# Substitutions in a calmodulin minibinder

The target is calmodulin.

Target sequence: MTHLYDLQEFKEAFALFDKDGDGTITIKELGMVMRSLGQNPSQQDLKEMIKEVDFDGNGMIDFNEFLALMANKLRDTDLEEEYITAFKIFDRDGDGLLSAQELKHVLINMGEKLSDQDVEDMIHEVDSDGDGQITLEEFIKLLNWK

Starting binder sequence: KKKLKKLKRKYLRAALLYLVFGAVFEERIKKAAEEGDEEELEKAITDYYWRTMFQMMRIILYKEELEEAEEEEEEEEEEEEENQ

Backbone model:
């Protein structure tokens, strides 16, 4: 299980899938939840996702299977490499710095519950020299913030 | 007040992780398709769905907690104004 997430978060996420409360997630429930989140997986995508976790081959996912999968998908070592890759993609100028204003704009547009000042305060806590630029180290710190 | 700030940080981090996985997924898909690596393509798609879906669920859960915390703070402010 990853250091960044606790068991309660996984329990709450599993409960969103398990709409009838029987302790399992079916392919149908997986597809329904994903579509409610705005994703459009194909039937083949859903089968491949279930195949990764359905250790006993019954077409259902219990909580322990879900937990084992998420622990594997969210290992700290894999996540850090992905953070570095994403930073390079976001750093369009390739100068090793990401504009705090660009990050703020993206975050505000995604999160209707956060004000401009809320985002500025959070970015300021990691922007050690206050120059409006975020280094890779500061970006990783923000993503690992509890 | 401290509770609200901590919830906003959790919400922001979940939103940012969703963007991170989206960007990384796009690059993994492009690379796998160029190389004709069907096994990596399948893995990239399933990794993307599981990781982004988890972050979206966290965003939903934190959004609900933020709404409750904001209502509590508004009630406290109204009480303070009445006591002035």
């Amino acid at each position: 299980m990853t250091h960044l997430y606790d068991l309660q978060e996984f329990k709450e996420a599993f409960a969103l899938f398990d709409k009838d409360g029987d302790g399992t997630i079916t392919i149908k429930e997986l597809g329904m939840v994903m579509r409610s989140l705005g994703q459009n997986p194909s039937q083949q995508d859903l089968k491949e996702m279930i195949k990764e976790v359905d250790f006993d081959g019954n077409g259902m996912i219990d909580f322990n299977e879900f937990l084992a999968l998420m622990a594997n998908k969210l290992r700290d070592t894999d996540l850090e490499e992905e953070y570095i890759t994403a930073f390079k993609i976001f750093d369009r100028d390739g100068d090793g710095l990401l504009s705090a204003q660009e990050l703020k704009h993206v975050l505000i547009n995604m999160g209707e519950k956060l004000s401009d000042q809320d985002v500025e305060d959070m970015i300021h806590e990691v922007d050690s020299d206050g120059d409006g630029q975020i280094t890779l180290e500061e970006f990783i710190k923000l993503l690992n913030w509890k | 007040k401290k509770k609200l700030k901590k919830l906003k940080r959790k919400y922001l981090r979940a939103a940012l992780l969703y963007l991170v996985f989206g960007a990384v997924f796009e690059e993994r898909i492009k690379k796998a398709a160029e190389e004709g690596d069907e096994e990596e393509l399948e893995k990239a798609i399933t990794d993307y769905y599981w990781r982004t879906m988890f972050q979206m669920m966290r965003i939903i859960l934190y959004k609900e907690e933020l709404e409750e915390a904001e209502e509590e703070e508004e009630e406290e402010e109204e009480e303070e104004e009445e006591n002035q």

All structures and effects on binding described here are computed predictions, presumably reasonable guesses but not measurements.

## 1. V20I, F21M, E70F

In the starting binder, Val20 rests against target Tyr83, Ala86, Phe139 and Leu143, Phe21 touches target Leu74 and Leu79, and Glu70 pairs with target Lys113. The mutant scores level with the start, which remains the running best. Ile20 trades target Tyr83 for Phe90, Met21 only grazes the target, and Phe70 lies against Lys113 without a salt bridge. The lost contacts seem dispensable in this combination.

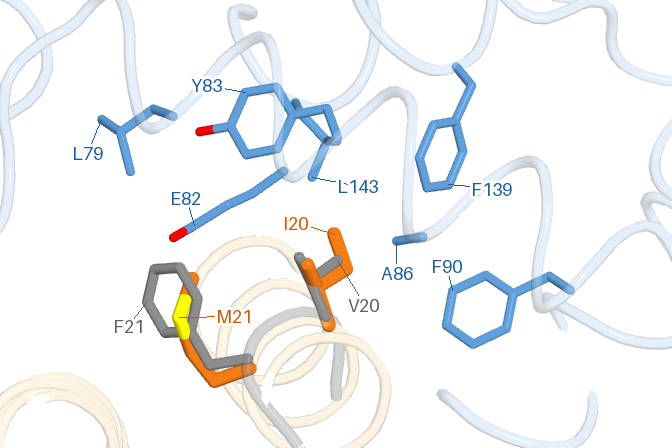
V20I and F21M, with old side chains in gray, new ones in orange, and target residues including Leu79, Phe90 and Phe139 in blue. Here and below, any dashes link polar atoms that lie close in one sampled model; some don't hold up in repeat predictions, and the text doesn't count them.

## 2. V20L, W50I

Binder Val20 changes again, alongside Trp50, which sits among target Leu30, Met49, Ile61, Phe66, Leu69 and Met70 and hydrogen-bonds to Glu52. The mutant is predicted to bind worse and is dropped. It cannot be placed reliably on the target, so no contacts are available to explain the result or single out either substitution.

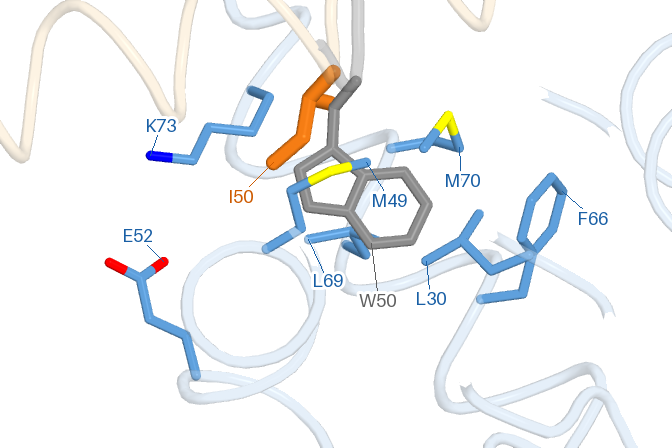
W50I among target Leu30, Met49, Phe66 and Met70.

## 3. K5A, R9Q

Binder Lys5 and Arg9 both form salt bridges with target Glu125, and Arg9 also touches target Trp145. The pair of substitutions is predicted to be harmless but is not kept. Both bridges vanish, while Gln9 still reaches Trp145. These charge pairs probably add little, as is common where water competes for them.

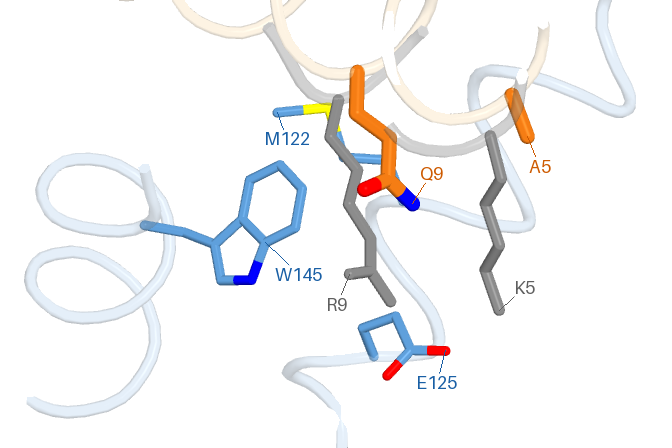
K5A and R9Q near target Glu125 and Trp145.

## 4. R13F, L66E

Binder Arg13 lies against target Leu143 and Trp145, hydrogen-bonding to the latter's backbone, while Leu66 just brushes target Lys113. The mutant ties with the running best, which stays. Phe13 keeps the packing without the hydrogen bond, and Glu66 approaches the similarly charged target Asp118. Neither apparent drawback seems to cost much here.

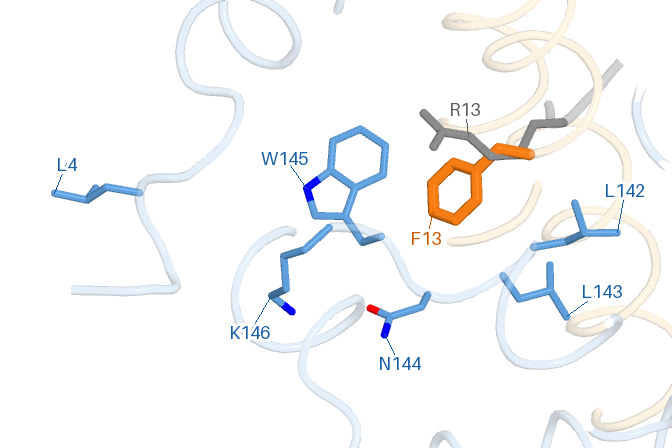
R13F beside target Leu143 and Trp145.

## 5. R13Q, V24K, F54I, Y62K

Besides Arg13, this mutant alters binder Val24, which touches target Glu82, Thr85 and Ala86; Phe54, set among target Tyr5, Phe10, Ala13, Met70 and Leu74; and Tyr62, hydrogen-bonded to target Glu9. It scores below the running best and is discarded. Its bound arrangement is too uncertain to read. Removing a ring from a hydrophobic pocket is one plausible cause, but no substitution is isolated.

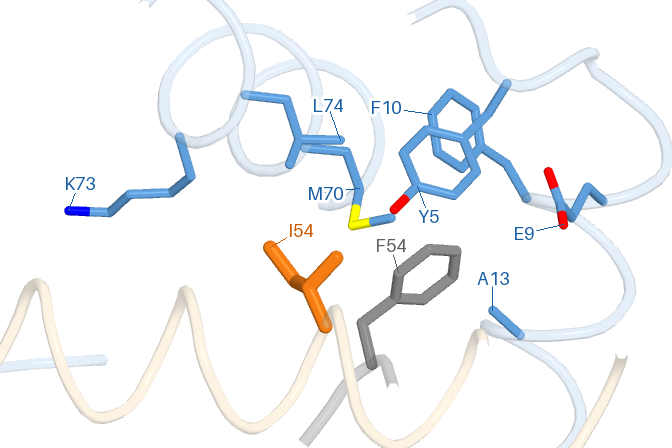
F54I among target Phe10, Ala13, Met70 and Leu74.

## 6. E27Y, R51I, F54W

Binder Glu27 hardly reaches target Ile89, Arg51 bonds to the backbone of target Lys73 and pairs with target Glu82, and Phe54 fills its pocket. Predicted binding is about unchanged, so the start is retained. Tyr27 settles against Ile89, Ile51 keeps only its packing with Lys73, and Trp54 holds most of the pocket contacts. The pocket apparently accepts a larger aromatic ring, though gains and losses could be cancelling.

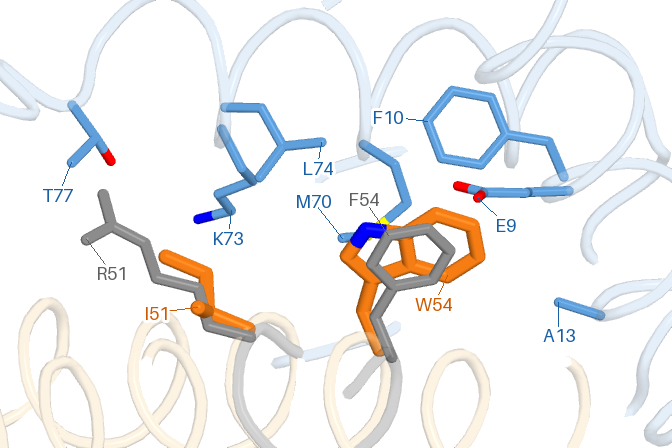
F54W and R51I with target Phe10, Met70, Lys73 and Leu74.

## 7. A15L, W50I

Binder Ala15 touches target Met110, and Trp50 occupies the hydrophobic pocket around target Phe66. The mutant scores on a par with the running best and is not adopted. Leu15 adds target Gly111, while Ile50 retains target Met49, Leu69 and Met70 but loses Leu30, Ile61 and Phe66. W50I is therefore tolerable in some company: perhaps Leu15 compensates, or V20L was the trouble in mutant 2.

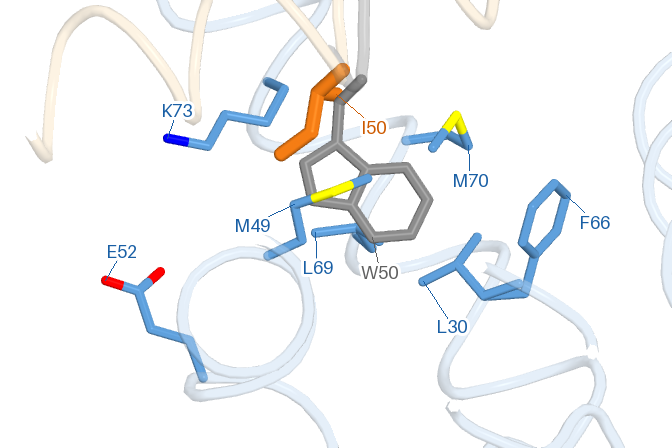
W50I with target Met49, Leu69, Met70 and Lys73.

## 8. K8R, R9T

Binder Lys8 pairs with target Asp118 and touches Leu114 and Met122, while Arg9 meets target Glu125 and Trp145. These substitutions are predicted to be harmless, and the running best stands. Arg8 finds no lasting partner, and Thr9 keeps only Trp145. Again, salt bridges at this end of the first helix look optional.

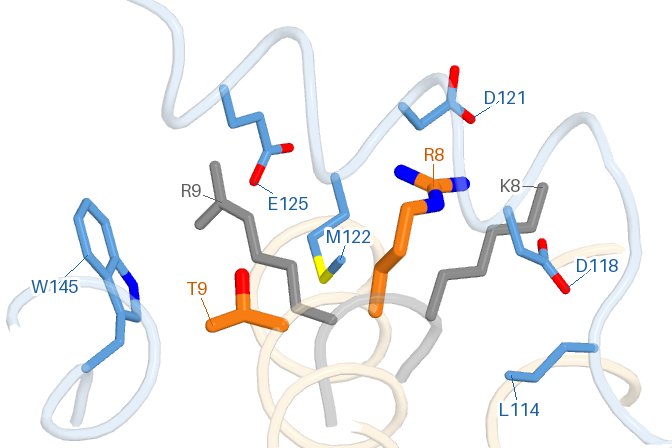
K8R and R9T near target Asp118, Glu125 and Trp145.

## 9. R9Y, L17H

Binder Arg9 spans target Glu125 and Trp145, and Leu17 contacts target Tyr5, Tyr83 and Leu143. The mutant is predicted to bind better and becomes the running best. Tyr9 lies against target Met122, Glu125 and Trp145 and hydrogen-bonds to Glu125. His17 gives up Tyr5 but adds a hydrogen bond to Tyr83. Both rings combine packing with a polar contact, which may suit these partly polar surfaces, though their contributions cannot be separated.

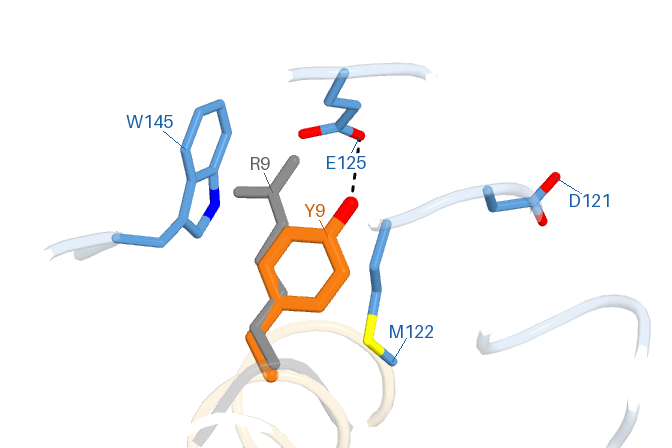
R9Y beside target Met122, Glu125 and Trp145.

## 10. M53R, F54W, R58K

Binder Met53 nestles against target Phe17, Leu30 and Met34, next to the pocket holding Phe54, while Arg58 touches target Tyr5 and pairs with Glu9. The combination is predicted to be harmful and is dropped. Arg53 leaves the hydrophobic cluster for target Gln39, Trp54 stays in its pocket, and Lys58 keeps the salt bridge. Since F54W is tolerated in mutant 6, the charge at position 53 is the likeliest cause.

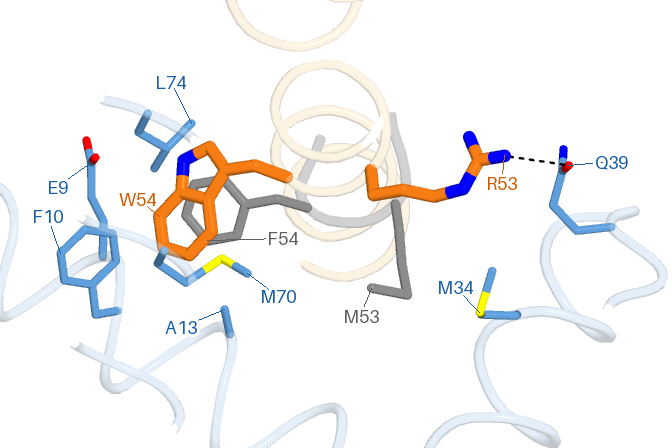
F54W and M53R with target Phe10, Met34, Gln39 and Met70.

## 11. L16F, V24H

Binder Leu16 contacts target Leu107, Leu142 and Leu143, and Val24 contacts target Glu82, Thr85 and Ala86. The mutant scores below the running best and is set aside. Yet Phe16 adds target Leu103 and Phe139, and His24, though losing Ala86, hydrogen-bonds to Thr85. The contacts do not explain the decline, and touching more residues need not mean fitting better.

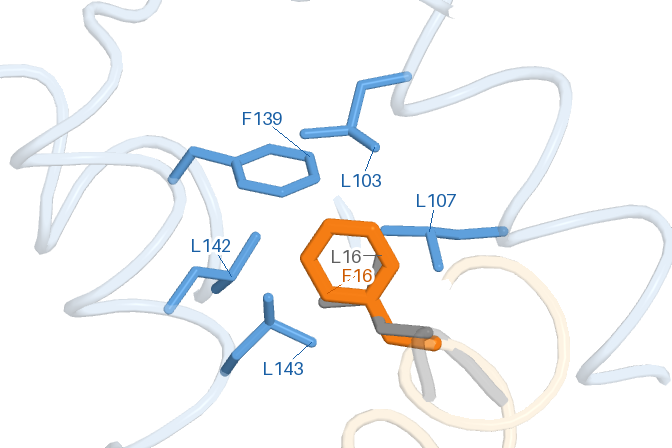
L16F among target Leu103, Leu107, Phe139 and Leu143.

## 12. R51P, F54K

Binder Arg51 links target Lys73 and Glu82, while Phe54 sits against target Phe10, Met70 and their neighbors. This mutant is predicted to bind far worse and is rejected. The binder shifts on the target, with Pro51 meeting target Leu37 and Lys54 turning toward target Leu74 and Asp76. Proline probably disturbs the helix, and lysine is a poor replacement for a ring in a hydrophobic pocket, so both may contribute.

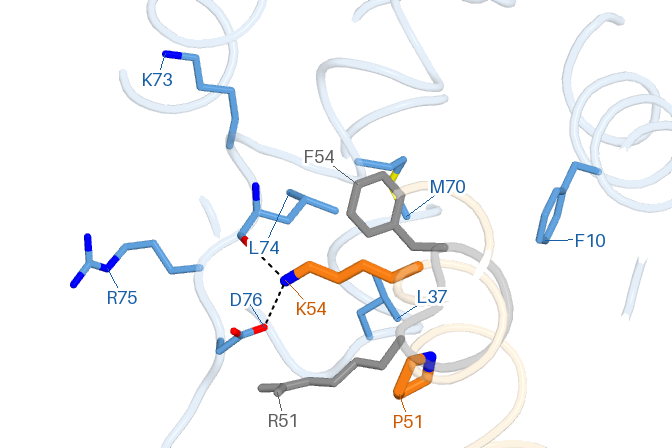
F54K and R51P with target Leu37, Leu74 and Asp76.

## 13. Y9S, A23T, I60T

Binder Tyr9 covers target Met122, Glu125 and Trp145, Ala23 touches target Ile89 and Phe90, and Ile60 touches target Leu37. The mutant scores about level with the running best, which is retained. Thr23 keeps the same neighbors, while Ser9 and Thr60 only skim the target. That tolerance cautions against crediting Tyr9 alone for mutant 9.

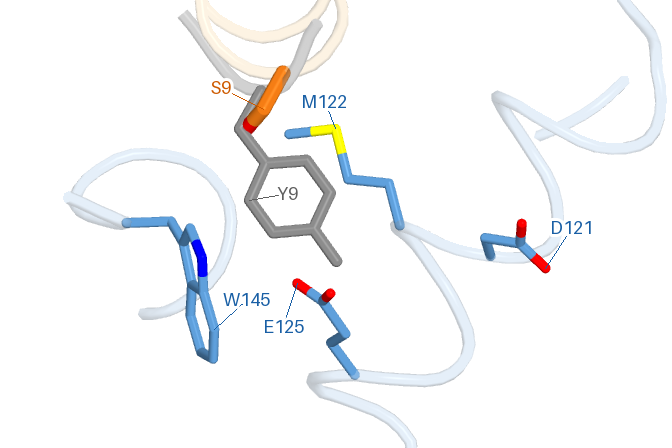
Y9S near target Met122, Glu125 and Trp145.

## 14. L12I, R13V, E27D

In the running best, Leu12 touches target Leu107, Leu114, Met122 and Leu142, Arg13 lies along target Leu143 to Trp145, and Glu27 grazes target Ile89. The substitutions are predicted to be helpful and are all carried forward. Ile12 now meets target Leu114, Val119 and Met122, Val13 keeps only Trp145, and Asp27 rests on target Thr85 and Ile89. Binder Ala15, Leu16 and Ala23 also gain contacts, suggesting that the first helix seats better as a whole.

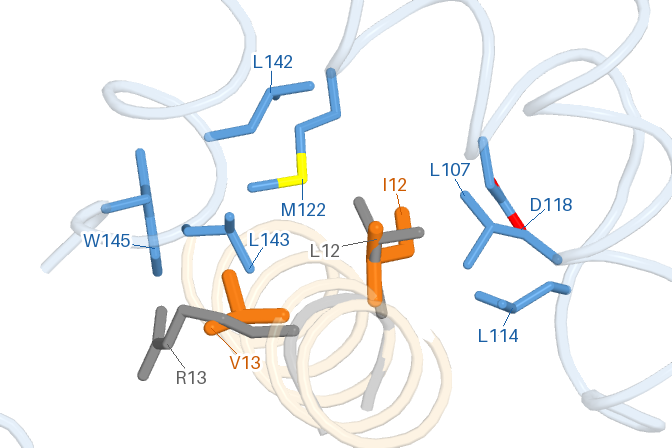
L12I and R13V with target Leu114, Met122 and Trp145.

## 15. I45M, M57F

Binder Ile45 scarcely reaches target Asp45, while Met57 lies on target Ala13, Leu16 and Phe17. The pair is predicted to be harmless, leaving the running best in place. Met45 makes fuller contact with Asp45, and Phe57 exchanges target Phe17 for Glu12. Extra bulk at position 57 seems to offer no clear advantage.

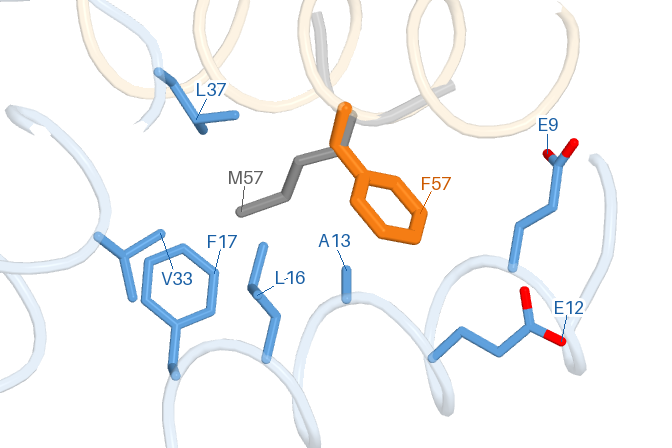
M57F beside target Glu12, Ala13, Leu16 and Phe17.

## 16. H17Y, E42M, R51I, M57A

Binder His17 hydrogen-bonds to target Tyr83, Glu42 sits near the like charge of target Glu48, Arg51 links target Lys73 and Glu82, and Met57 covers target Ala13, Leu16 and Phe17. The mutant scores below the running best and is not kept. Tyr17 preserves the hydrogen bond and Met42 removes the repulsion, but Ile51 loses its polar links and Ala57 loses target Leu16. Those losses may matter, although R51I is tolerated in mutant 6, so the cause stays open.

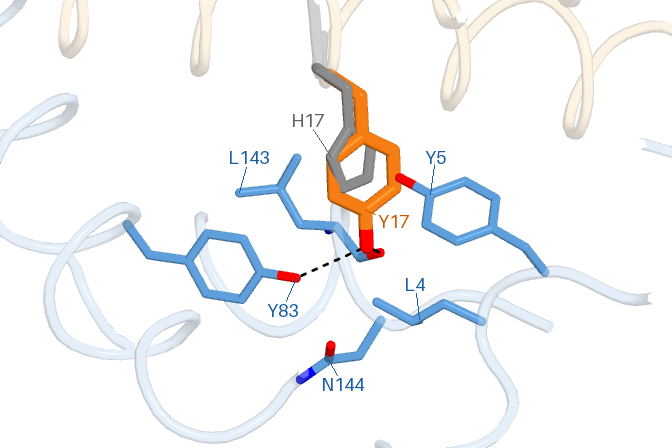
H17Y among target Tyr5, Tyr83 and Leu143.

## 17. A15I, T46V, M57A, E82N

Binder Ala15 touches target Met110, and Thr46 lies against target Glu48 and Met49 while hydrogen-bonding to Glu52. Met57 sits as before, and the binder's own Glu82 has no stable contact. The mutant scores above the running best and replaces it. Ile15 extends to target Leu107, Val46 swaps the hydrogen bond for packing, Ala57 keeps target Ala13 and Phe17, and Asn82 remains unengaged. Added hydrophobic contact at positions 15 and 46 is a plausible reason, though neither is tested alone.

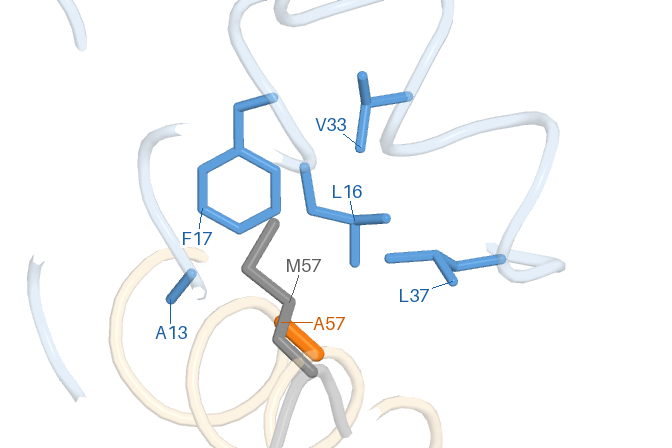
M57A near target Ala13, Leu16 and Phe17.

## 18. Y9T, Y11Q, R51I, M56L

Binder Tyr9 hydrogen-bonds to target Glu125 and the Met122 backbone, while Tyr11 lies along target Gly111, Glu112 and Leu114. Arg51 links target Lys73 and Glu82, and Met56 touches target Leu37. The mutant is predicted to bind worse and is dropped. Thr9 and Ile51 lose their polar bonds and Gln11 makes only glancing contact, although Leu56 adds target Gln39. Since Thr9 and Ile51 are tolerated in earlier mutants, losing Tyr11, or the accumulated losses, may be responsible.

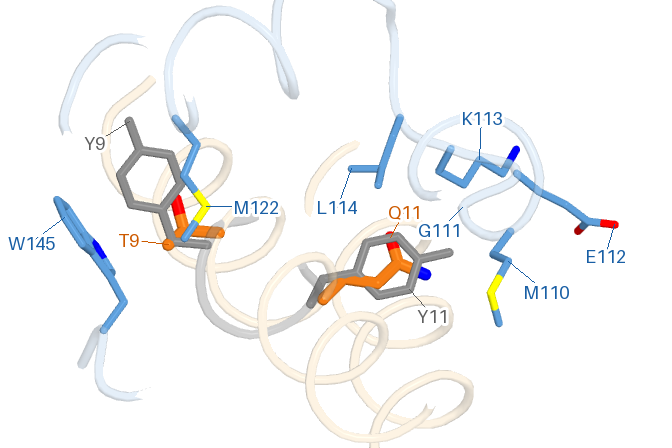
Y9T and Y11Q with target Glu112, Leu114, Met122 and Trp145.

## 19. A23Y, R51N

Binder Ala23 fits against target Ala86, Ile89 and Phe90, and Arg51 still holds target Lys73 and Glu82. Together the substitutions are predicted to be harmful, and neither is kept. Tyr23 loses Ala86, Asn51 merely brushes target Leu74, and binder His17 loses its bond to target Tyr83. A bulky ring may displace the first helix, while asparagine is probably too short to replace arginine's links.

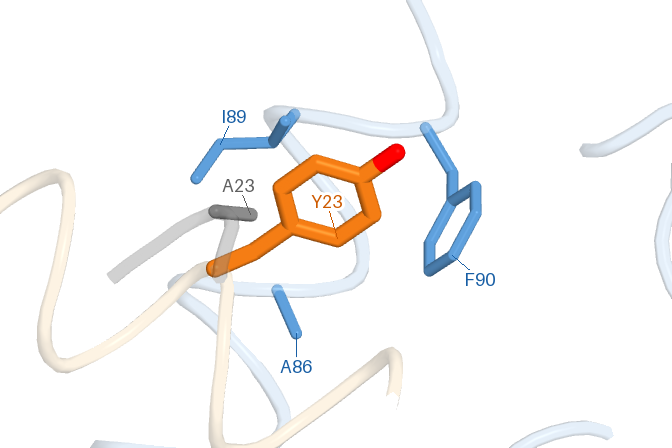
A23Y against target Ala86, Ile89 and Phe90.

## The final design and what the predictions favor

The overall best is mutant 17, which is predicted to bind far better than the start. It carries R9Y, L12I, R13V, A15I, L17H, E27D, T46V, M57A and E82N.

Final binder sequence: KKKLKKLKYKYIVAILHYLVFGAVFEDRIKKAAEEGDEEELEKAIVDYYWRTMFQMARIILYKEELEEAEEEEEEEEEEEENNQ

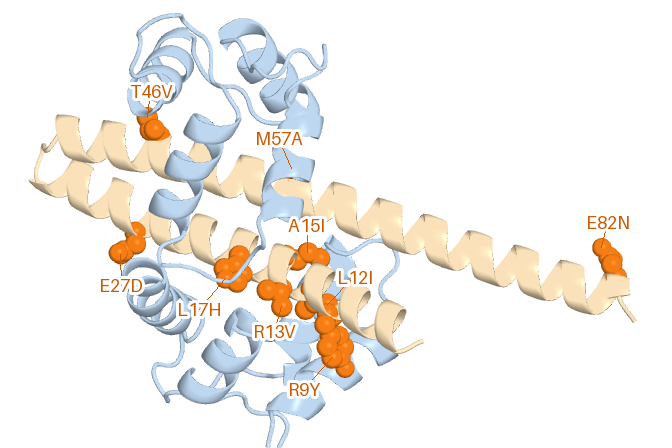
The final complex, with the target in pale blue, the binder in pale orange, and side chains that differ from the start as orange spheres.

The predictions favor two helices that present hydrophobic faces to calmodulin. On the first, binder Ile12, Ile15, Leu16, Leu19 and Val20 supply aliphatic side chains to the surface around target Leu107, Met110, Met122 and Leu143, with a small residue at position 23. Binder Tyr9, Tyr11 and His17 add rings that both pack and hydrogen-bond, although Tyr9 appears replaceable.

On the second helix, the favored design has aromatic Tyr49, Trp50 and Phe54 and nonpolar Val46 and Met53, facing target Phe10, Leu30, Met34, Met49 and Met70. Position 50 can accept isoleucine in some company, and alanine suffices at 57. Binder Arg51, linking target Lys73 and Glu82, seems worth keeping, since most mutants lacking it score below the running best. The salt bridges from binder positions 5, 8 and 9 appear to matter less.

Because the substitutions come in groups, each warning is an inference. The predictions argue against charges at binder positions 53 and 54, proline within the second helix, bulky rings at 16 and 23, and large polar side chains at 24.